# Fitting a minibinder to an Xre/MbcA/ParS-like antitoxin domain

The chemical problem at this site was to cover nonpolar side chains without stranding the charges and backbone groups that lay among them. The surface, made of both helices and loops, belonged to an antitoxin Xre/MbcA/ParS-like toxin-binding domain-containing protein from Gammaproteobacteria, and the binder was a 63-residue minibinder. All the complexes were modelled, and the binding outcomes drawn from them were predictions, not measurements.

Target sequence: MGMLHEKLGLPKGHYYLHVAVLAGLPASLVSDLASELERSPAQIAEWITVSPGSAVMSIQAGEVFCRLIETLDALLELHEGDLGGTLRWLTTPNVVLSNEAPVELLVTEFGTRAVRQAIRAIEYGLPV

Starting binder: MSLELPESASEAQRKEFQRVKRFALLEFHPQGVEGSSRERHMAFLEIFEKKARANGLEPYLVN

The predicted pose of the binder on its target:
């Protein structure tokens, strides 16, 4: 479990997180994350494609939100807590991801797997 | 090719070397696609070596 996961009060364990997503994560988590990242809630909402006006996230938005949290936590660990470096990596077009910004790939499970693979390569010190 | 520390390097120096490698990868990973796989690898090693020396390490290139 990562730092943001815990700070946002997300349940521990994949089954309980699955249940929470099905029930609809509170839309207020977007504002909570924005505060933690020192970014606007509108930017976070754009990243996860939240439907306007709803008190809870759709299942699809909730899944993207959770993938975003997991990705941010991994990047924060690699960056030793450097938020600026973390967000720069997340939002900078990346050659190993066909010059797309990693955050844009989180909208699908396959895109998220590609981002996670790039992060794992760095964690293990593998050549580019 | 790779960068390595001398066999005499301490455990602390080896931990720092791995840390520096991670930061070099984080800096290098988003860069543009121009060049062959070999050219990209050599560009990465240049960044990694520069950072390692800036942190007081003495790496050397190994084929």
């Amino acid at each position: 479990m990562g730092m943001l996961h815990e700070k946002l009060g997300l349940p521990k364990g994949h089954y309980y997180l699955h249940v929470a997503v099905l029930a609809g994560l509170p839309a207020s988590l977007v504002s909570d994350l924005a505060s933690e990242l020192e970014r606007s809630p509108a930017q976070i909402a754009e990243w996860i494609t939240v439907s306007p006006g709803s008190a809870v996230m759709s299942i699809q938005a909730g899944e993207v939100f959770c993938r975003l949290i997991e990705t941010l936590d991994a990047l924060l660990e690699l960056h030793e807590g450097d938020l600026g470096g973390t967000l720069r990596w997340l939002t900078t077009p990346n050659v190993v991801l066909s010059n797309e910004a990693p955050v844009e790939l989180l909208v699908t499970e396959f895109g998220t797997r590609a981002v996670r693979q790039a992060i794992r390569a760095i964690e293990y010190g593998l050549p580019v | 090719m790779s960068l390595e520390l001398p066999e005499s390097a301490s455990e602390a120096q080896r931990k720092e070397f791995q840390r520096v490698k991670r930061f070099a990868l984080l800096e290098f990973h988003p860069q543009g696609v121009e060049g062959s796989s070999r050219e990209r690898h050599m560009a990465f090693l240049e960044i990694f070596e520069k950072k390692a020396r800036a942190n007081g390490l003495e790496p050397y290139l190994v084929n």

The starting binder presented its first helix to the target. Its R19 formed a salt bridge with target E80, and its K21 hydrogen-bonded to the backbone of target G125. Binder F23, L25, L26, F28, H29 and P30 supplied further packing. Each mutant was made from the best design so far, called the parent, and compared with it. Mutations always refer to the binder.

## The first helix and the patch around target W89

The mutant carrying F23M and H29W was predicted to bind more tightly than the starting design. Histidine 29 had rested against target V96, A118 and I122. Tryptophan gave up I122, kept the others and reached W89, N94, L97, P102 and V128, adding a backbone hydrogen bond with N94. At position 23, methionine stayed against target E80 but lost H79. Binder P30 also gained target R88, while binder F28 drew away from target V128.

The larger indole plausibly filled this mostly nonpolar patch better, although neither mutation was tested alone. Both were carried forward.

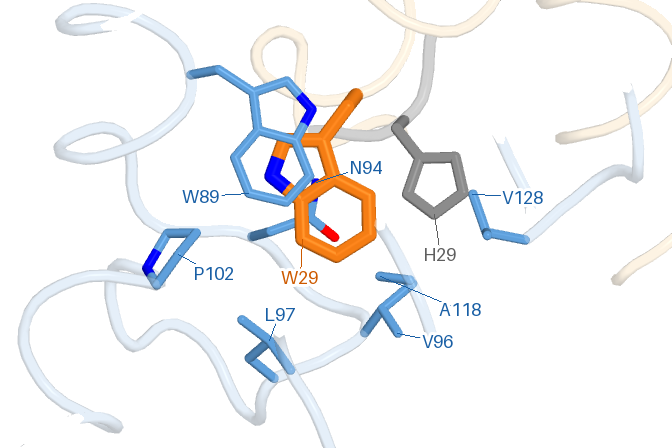
H29W among target W89, N94, V96, L97, P102, A118 and V128, with the old side chain gray, the new one orange and target residues blue. The close-ups each come from a single predicted structure, whose polar contacts are dashed; the text counts only contacts that most of the models share.

## Target G125 and the binder's second helix

Judged against this new parent, K21G weakened predicted binding. The lysine had lain against target G125 and hydrogen-bonded to its backbone, whereas the mutant could not be placed reliably. Glycine removed that side chain and may also have loosened the first helix.

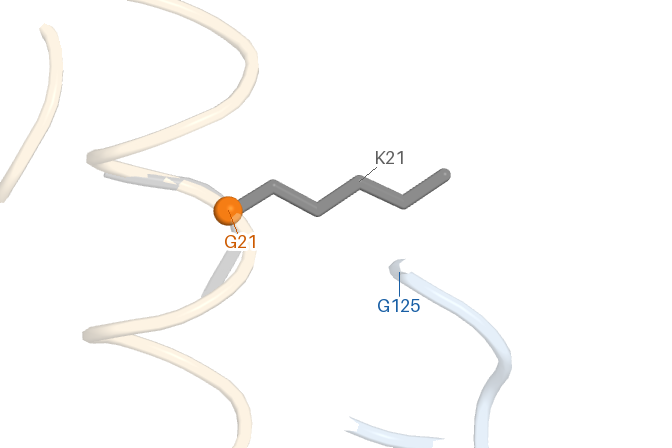
K21G beside target G125.

The modelling suggested that F48L left affinity lower than before. Binder F48, in the second helix, had made no persistent contact with the target, and the mutant had no dependable binding mode. The contacts did not explain the loss, though the ring may have supported the binder's own fold.

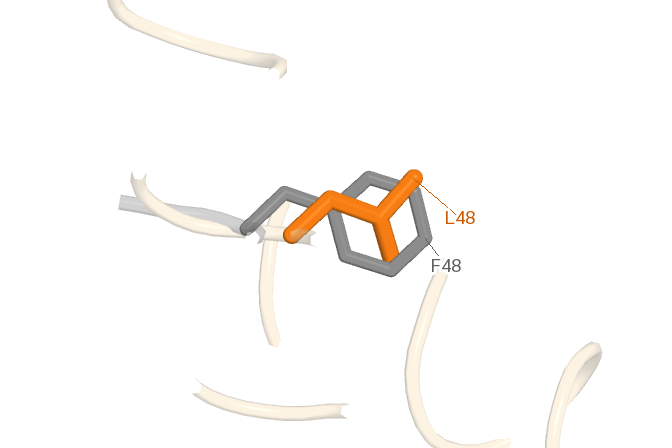
F48L, with no target residue near enough to be drawn.

## The helical surface at target L78, H79 and I122

Together, L26Q and R40I were predicted to make the design bind far worse. Binder L26 had nestled against target L78, H79 and I122, while R40, from the binder's second helix, had hydrogen-bonded to the backbone of target V128. No convincing complex emerged. A polar amide in a greasy site and the loss of a hydrogen-bond donor could each have contributed.

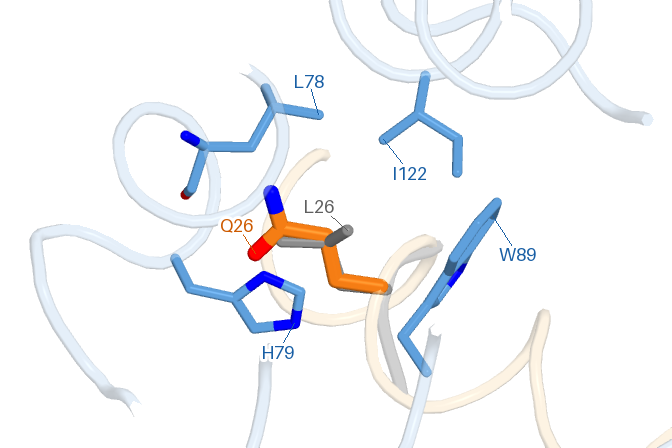
L26Q, laid onto the parent's pose, with target L78, H79, W89 and I122.

For L26I with W29H, the computed verdict was much poorer binding. The mutant's position on the target was uncertain. Returning to histidine presumably gave up the indole's broad coverage around target W89 and V96, while isoleucine changed the shape offered to target L78, H79 and I122. This pair could not separate the two costs.

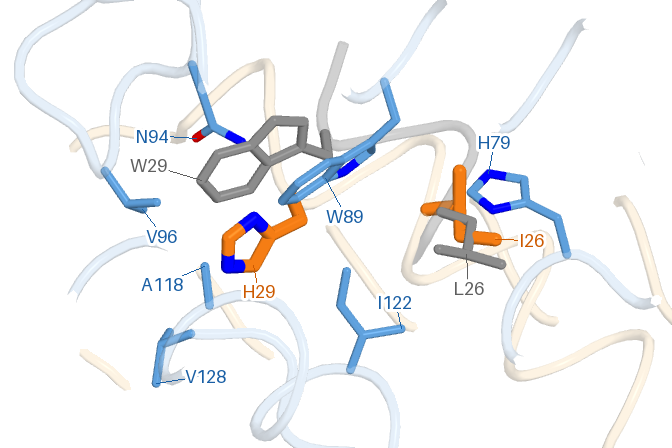
W29H and L26I with target H79, W89, N94, V96, A118, I122 and V128.

Swapped into the parent, L25F severely impaired predicted binding. The leucine had sat against target I122 and G125, and with phenylalanine there was no trustworthy docked arrangement. Since both side chains are hydrophobic, the likely difficulty was fitting a rigid ring so near the target's backbone.

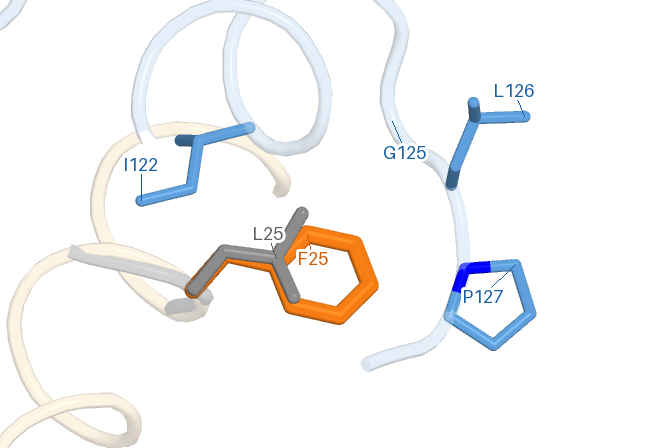
L25F with target I122, G125, L126 and P127.

## The binder's loop and second strand

The E34R mutant was predicted to bind more loosely than the parent. The glutamate, in a binder loop, had leaned on target V95, whereas arginine only grazed V95 and N99. The lost packing may have mattered, but no charged partner appeared that would explain an effect of reversing the charge.

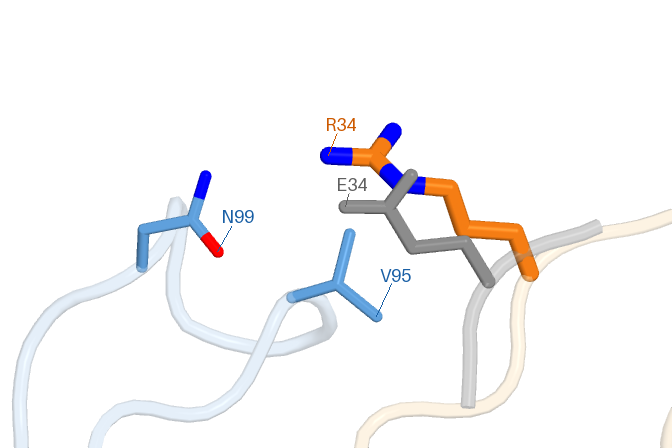
E34R near target V95 and N99.

Compared with the parent, Y60R improved predicted binding. Neither tyrosine nor arginine at this position in the second strand touched the target consistently, so the contacts offered no explanation. The mutation joined F23M and H29W in the parent.

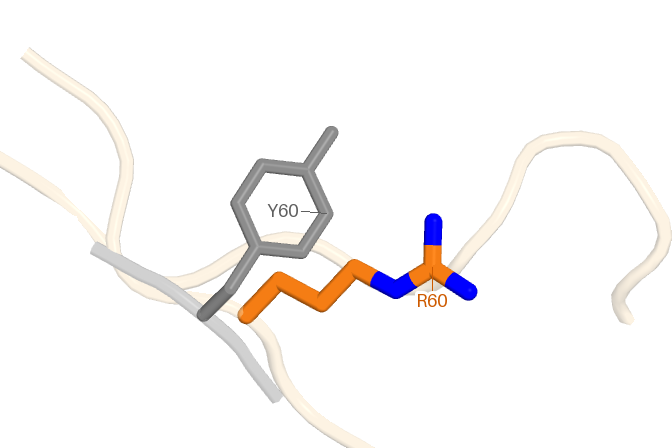
Y60R, with no target residue close enough to show.

## The first helix against target R88 and W89

The calculations suggested that P30V left affinity much higher than before. Proline had contacted target R88 and T92, and valine kept R88 while exchanging T92 for W89. Further away, binder R22 settled against target L78, and binder F44 against target P127.

Valine may have matched the aromatic surface better, and restoring a backbone NH may have let the helix seat differently. The distant contacts were consistent with a small adjustment across the interface. P30V was carried forward.

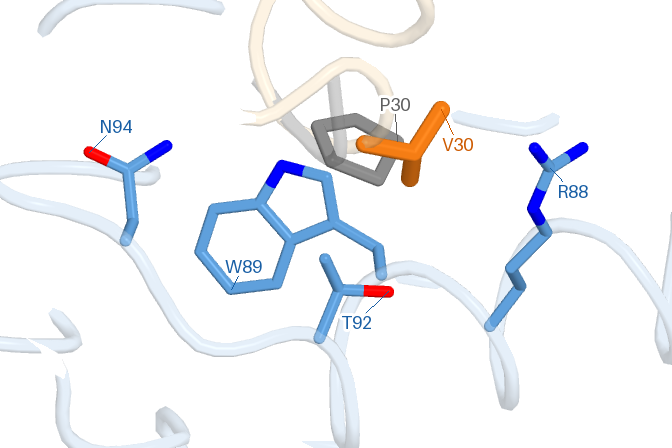
P30V with target R88, W89, T92 and N94.

## Target E80 and the neighbouring helices

Combining K21G with L26F was predicted to make binding far worse. Glycine lost the lysine's hold on target G125. Phenylalanine kept target L78, H79 and I122 and even added L75 and W89, so touching more of the target was no guarantee of a better design. K21G had already been unfavorable in an earlier parent, and any extra penalty from crowding by the ring remained an inference.

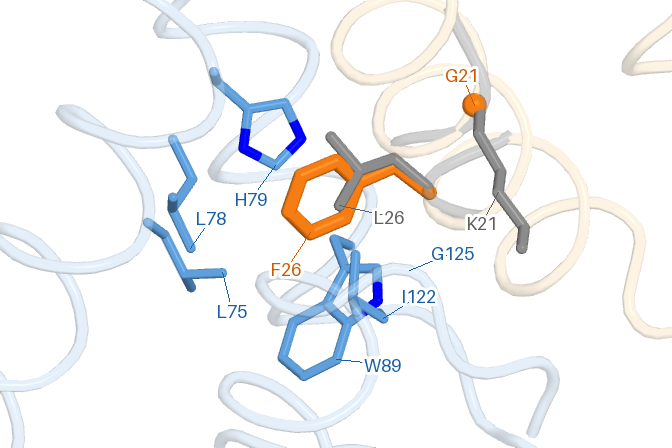
L26F and K21G with target L75, L78, H79, W89, I122 and G125.

For R19H, the prediction came down to poorer binding. Arginine's packing and salt bridge with target E80 gave way to a hydrogen bond, and binder R22 came off target L78. A shorter, mostly neutral histidine was probably an inferior partner for the carboxylate.

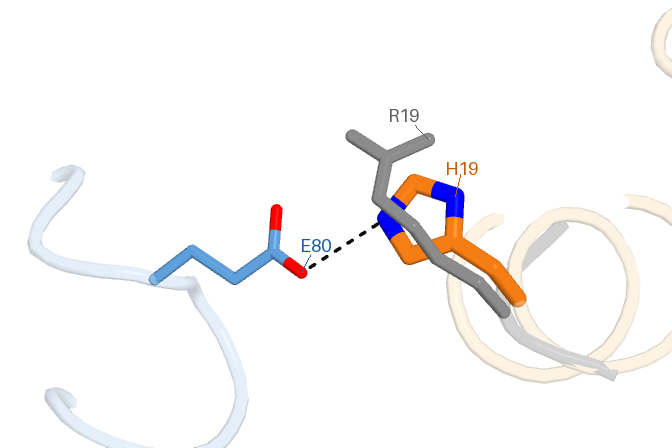
R19H beside target E80.

Introduced into the parent, R22V impaired modelled binding. The arginine had stretched along target L78 and E123, whereas valine merely brushed L78, I122 and E123. Reach seemed to matter here, a reminder that arginine offers a long packing surface as well as a charge.

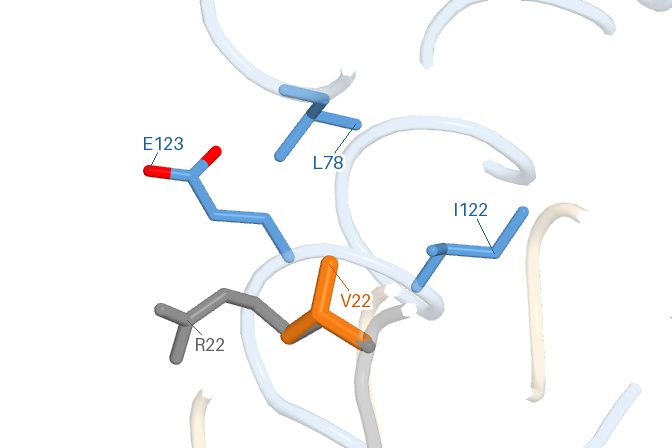
R22V with target L78, I122 and E123.

The single mutant L26I was expected to bind far more loosely than the parent. Isoleucine held on to target L78 and H79 but lost I122. Binder R22 also left target L78, although binder E34 gained target V95. With size and hydrophobicity essentially unchanged, moving the branch nearer the backbone apparently kept the side chain from spanning the site.

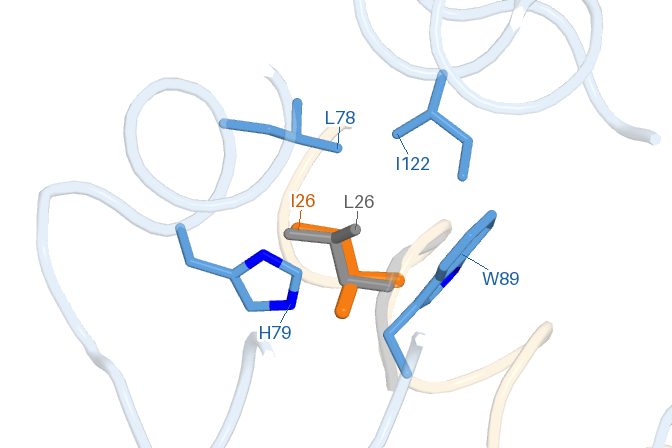
L26I with target L78, H79, W89 and I122.

Set against the parent, R19N diminished predicted binding. Like histidine, asparagine hydrogen-bonded to target E80 without reproducing the salt bridge or the packing. No other contacts changed, which strengthened the inference that arginine's charge and length were useful in themselves.

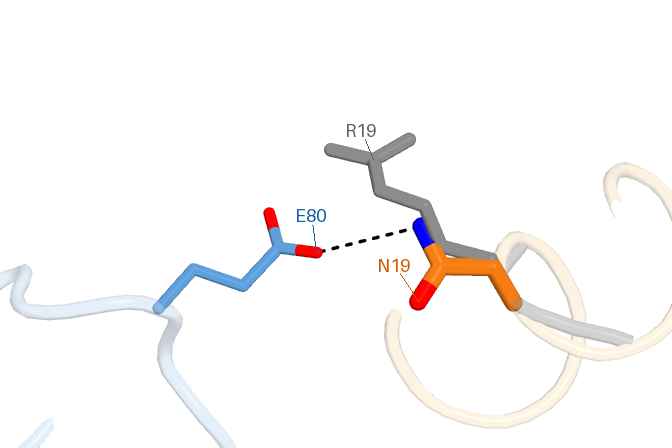
R19N beside target E80.

## The target's C-terminus and the surface at R88

The models indicated that F28L with V30L left affinity far lower. Binder F28 had only skimmed target V128, and leucine there made no lasting contact. At position 30, leucine kept target R88 but traded W89 for T92, returning to the partners proline had used. Binder K21 lost its hydrogen bond to target G125, and binder R22 its contact with target L78. The longer side chain at 30 may have displaced the helix, but F28L could have shared the blame.

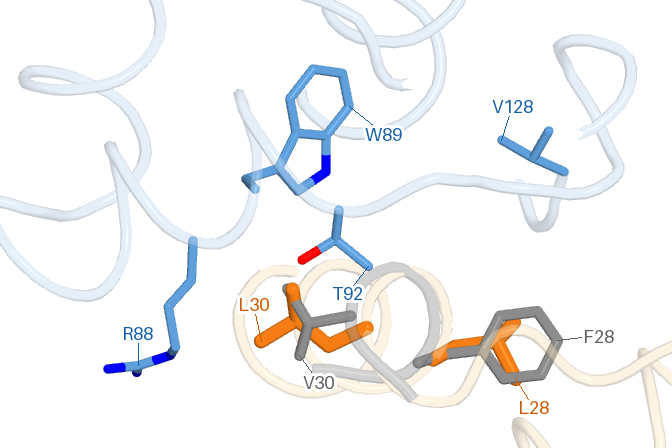
V30L and F28L with target R88, W89, T92 and V128.

## Polar contacts at target E80, V128 and H79

R19L and R40M together made the design bind much worse in the prediction. Leucine still lay against target E80 but could not pair with its charge, and methionine lost the hydrogen bond to the backbone of target V128. Binder R22 left target E123 and formed a salt bridge with E80, while binder E34 picked up target V95. Those adjustments apparently could not make up for replacing both arginines with nonpolar residues.

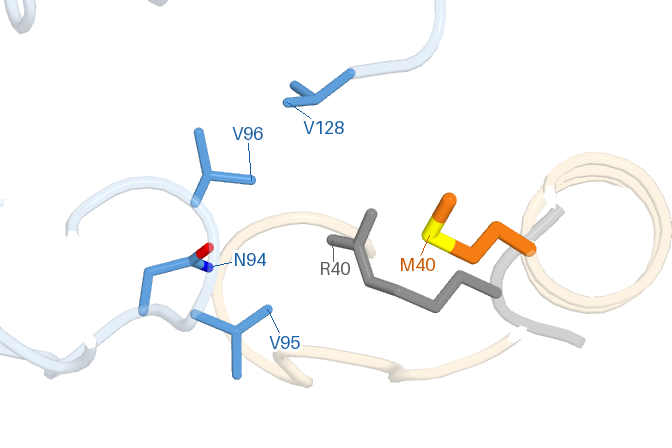
R40M with target N94, V95, V96 and V128.

The computed result for R19V with L26S was much poorer binding. Valine scarcely reached target E80. Serine touched and hydrogen-bonded to target H79 but abandoned L78 and I122. Binder M23, V30 and E34 gained contacts with target H79, T92 and V95, respectively. These seemed a poor exchange for the salt bridge and the leucine's packing, although the two losses could not be weighed separately.

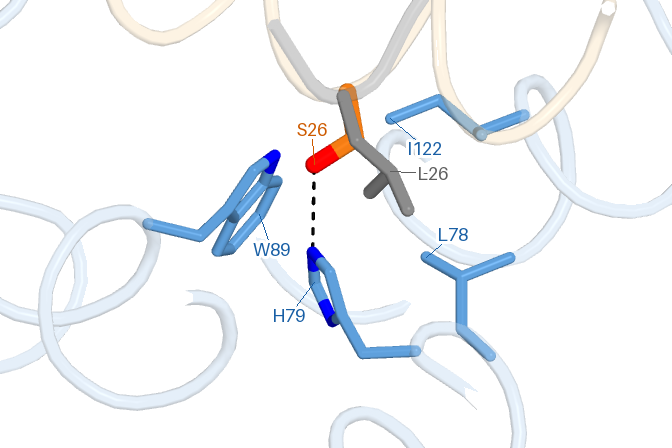
L26S with target L78, H79, W89 and I122.

## The whole interface

The best design carried F23M, H29W, P30V and Y60R. It was predicted to bind far better than the starting binder, and its interface was modelled with confidence.

Final binder: MSLELPESASEAQRKEFQRVKRMALLEFWVQGVEGSSRERHMAFLEIFEKKARANGLEPRLVN

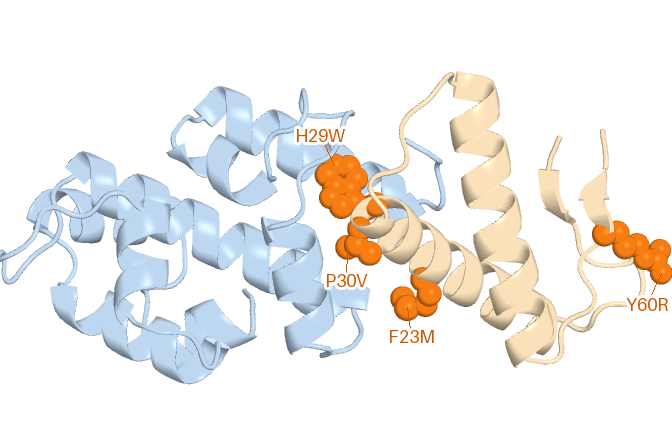
The final complex, with the target pale blue, the binder pale orange and the side chains that differ from the start as orange spheres.

The predictions favored a first helix with a precisely shaped hydrophobic face. Binder L25 lay along target I122, G125, L126 and P127, and binder L26 bridged target L78, H79 and I122. A large aromatic at 29, introduced alongside M23, covered the patch around target W89 and V96 and in the final model hydrogen-bonded to the W89 backbone. A compact valine at 30 suited target R88 and W89.

Around that face, the predictions favored long, basic side chains: binder R19 to pair with target E80, K21 to reach the backbone of target G125, and R22 to lie along target L78 and E123. From the second helix, F44 met target P127 and R40 bonded to the backbone of target V128, though neither was tested alone. Binder E34, F48 and R60 were also preferred to the alternatives tried, for less evident reasons.

The changes to avoid, on these predictions, were shortening or neutralizing the basic residues, putting glycine at 21 and replacing the leucines at 25 and 26. Hydrophobicity alone was not enough at this site, where even exchanging L26 for its isomer carried a large predicted cost.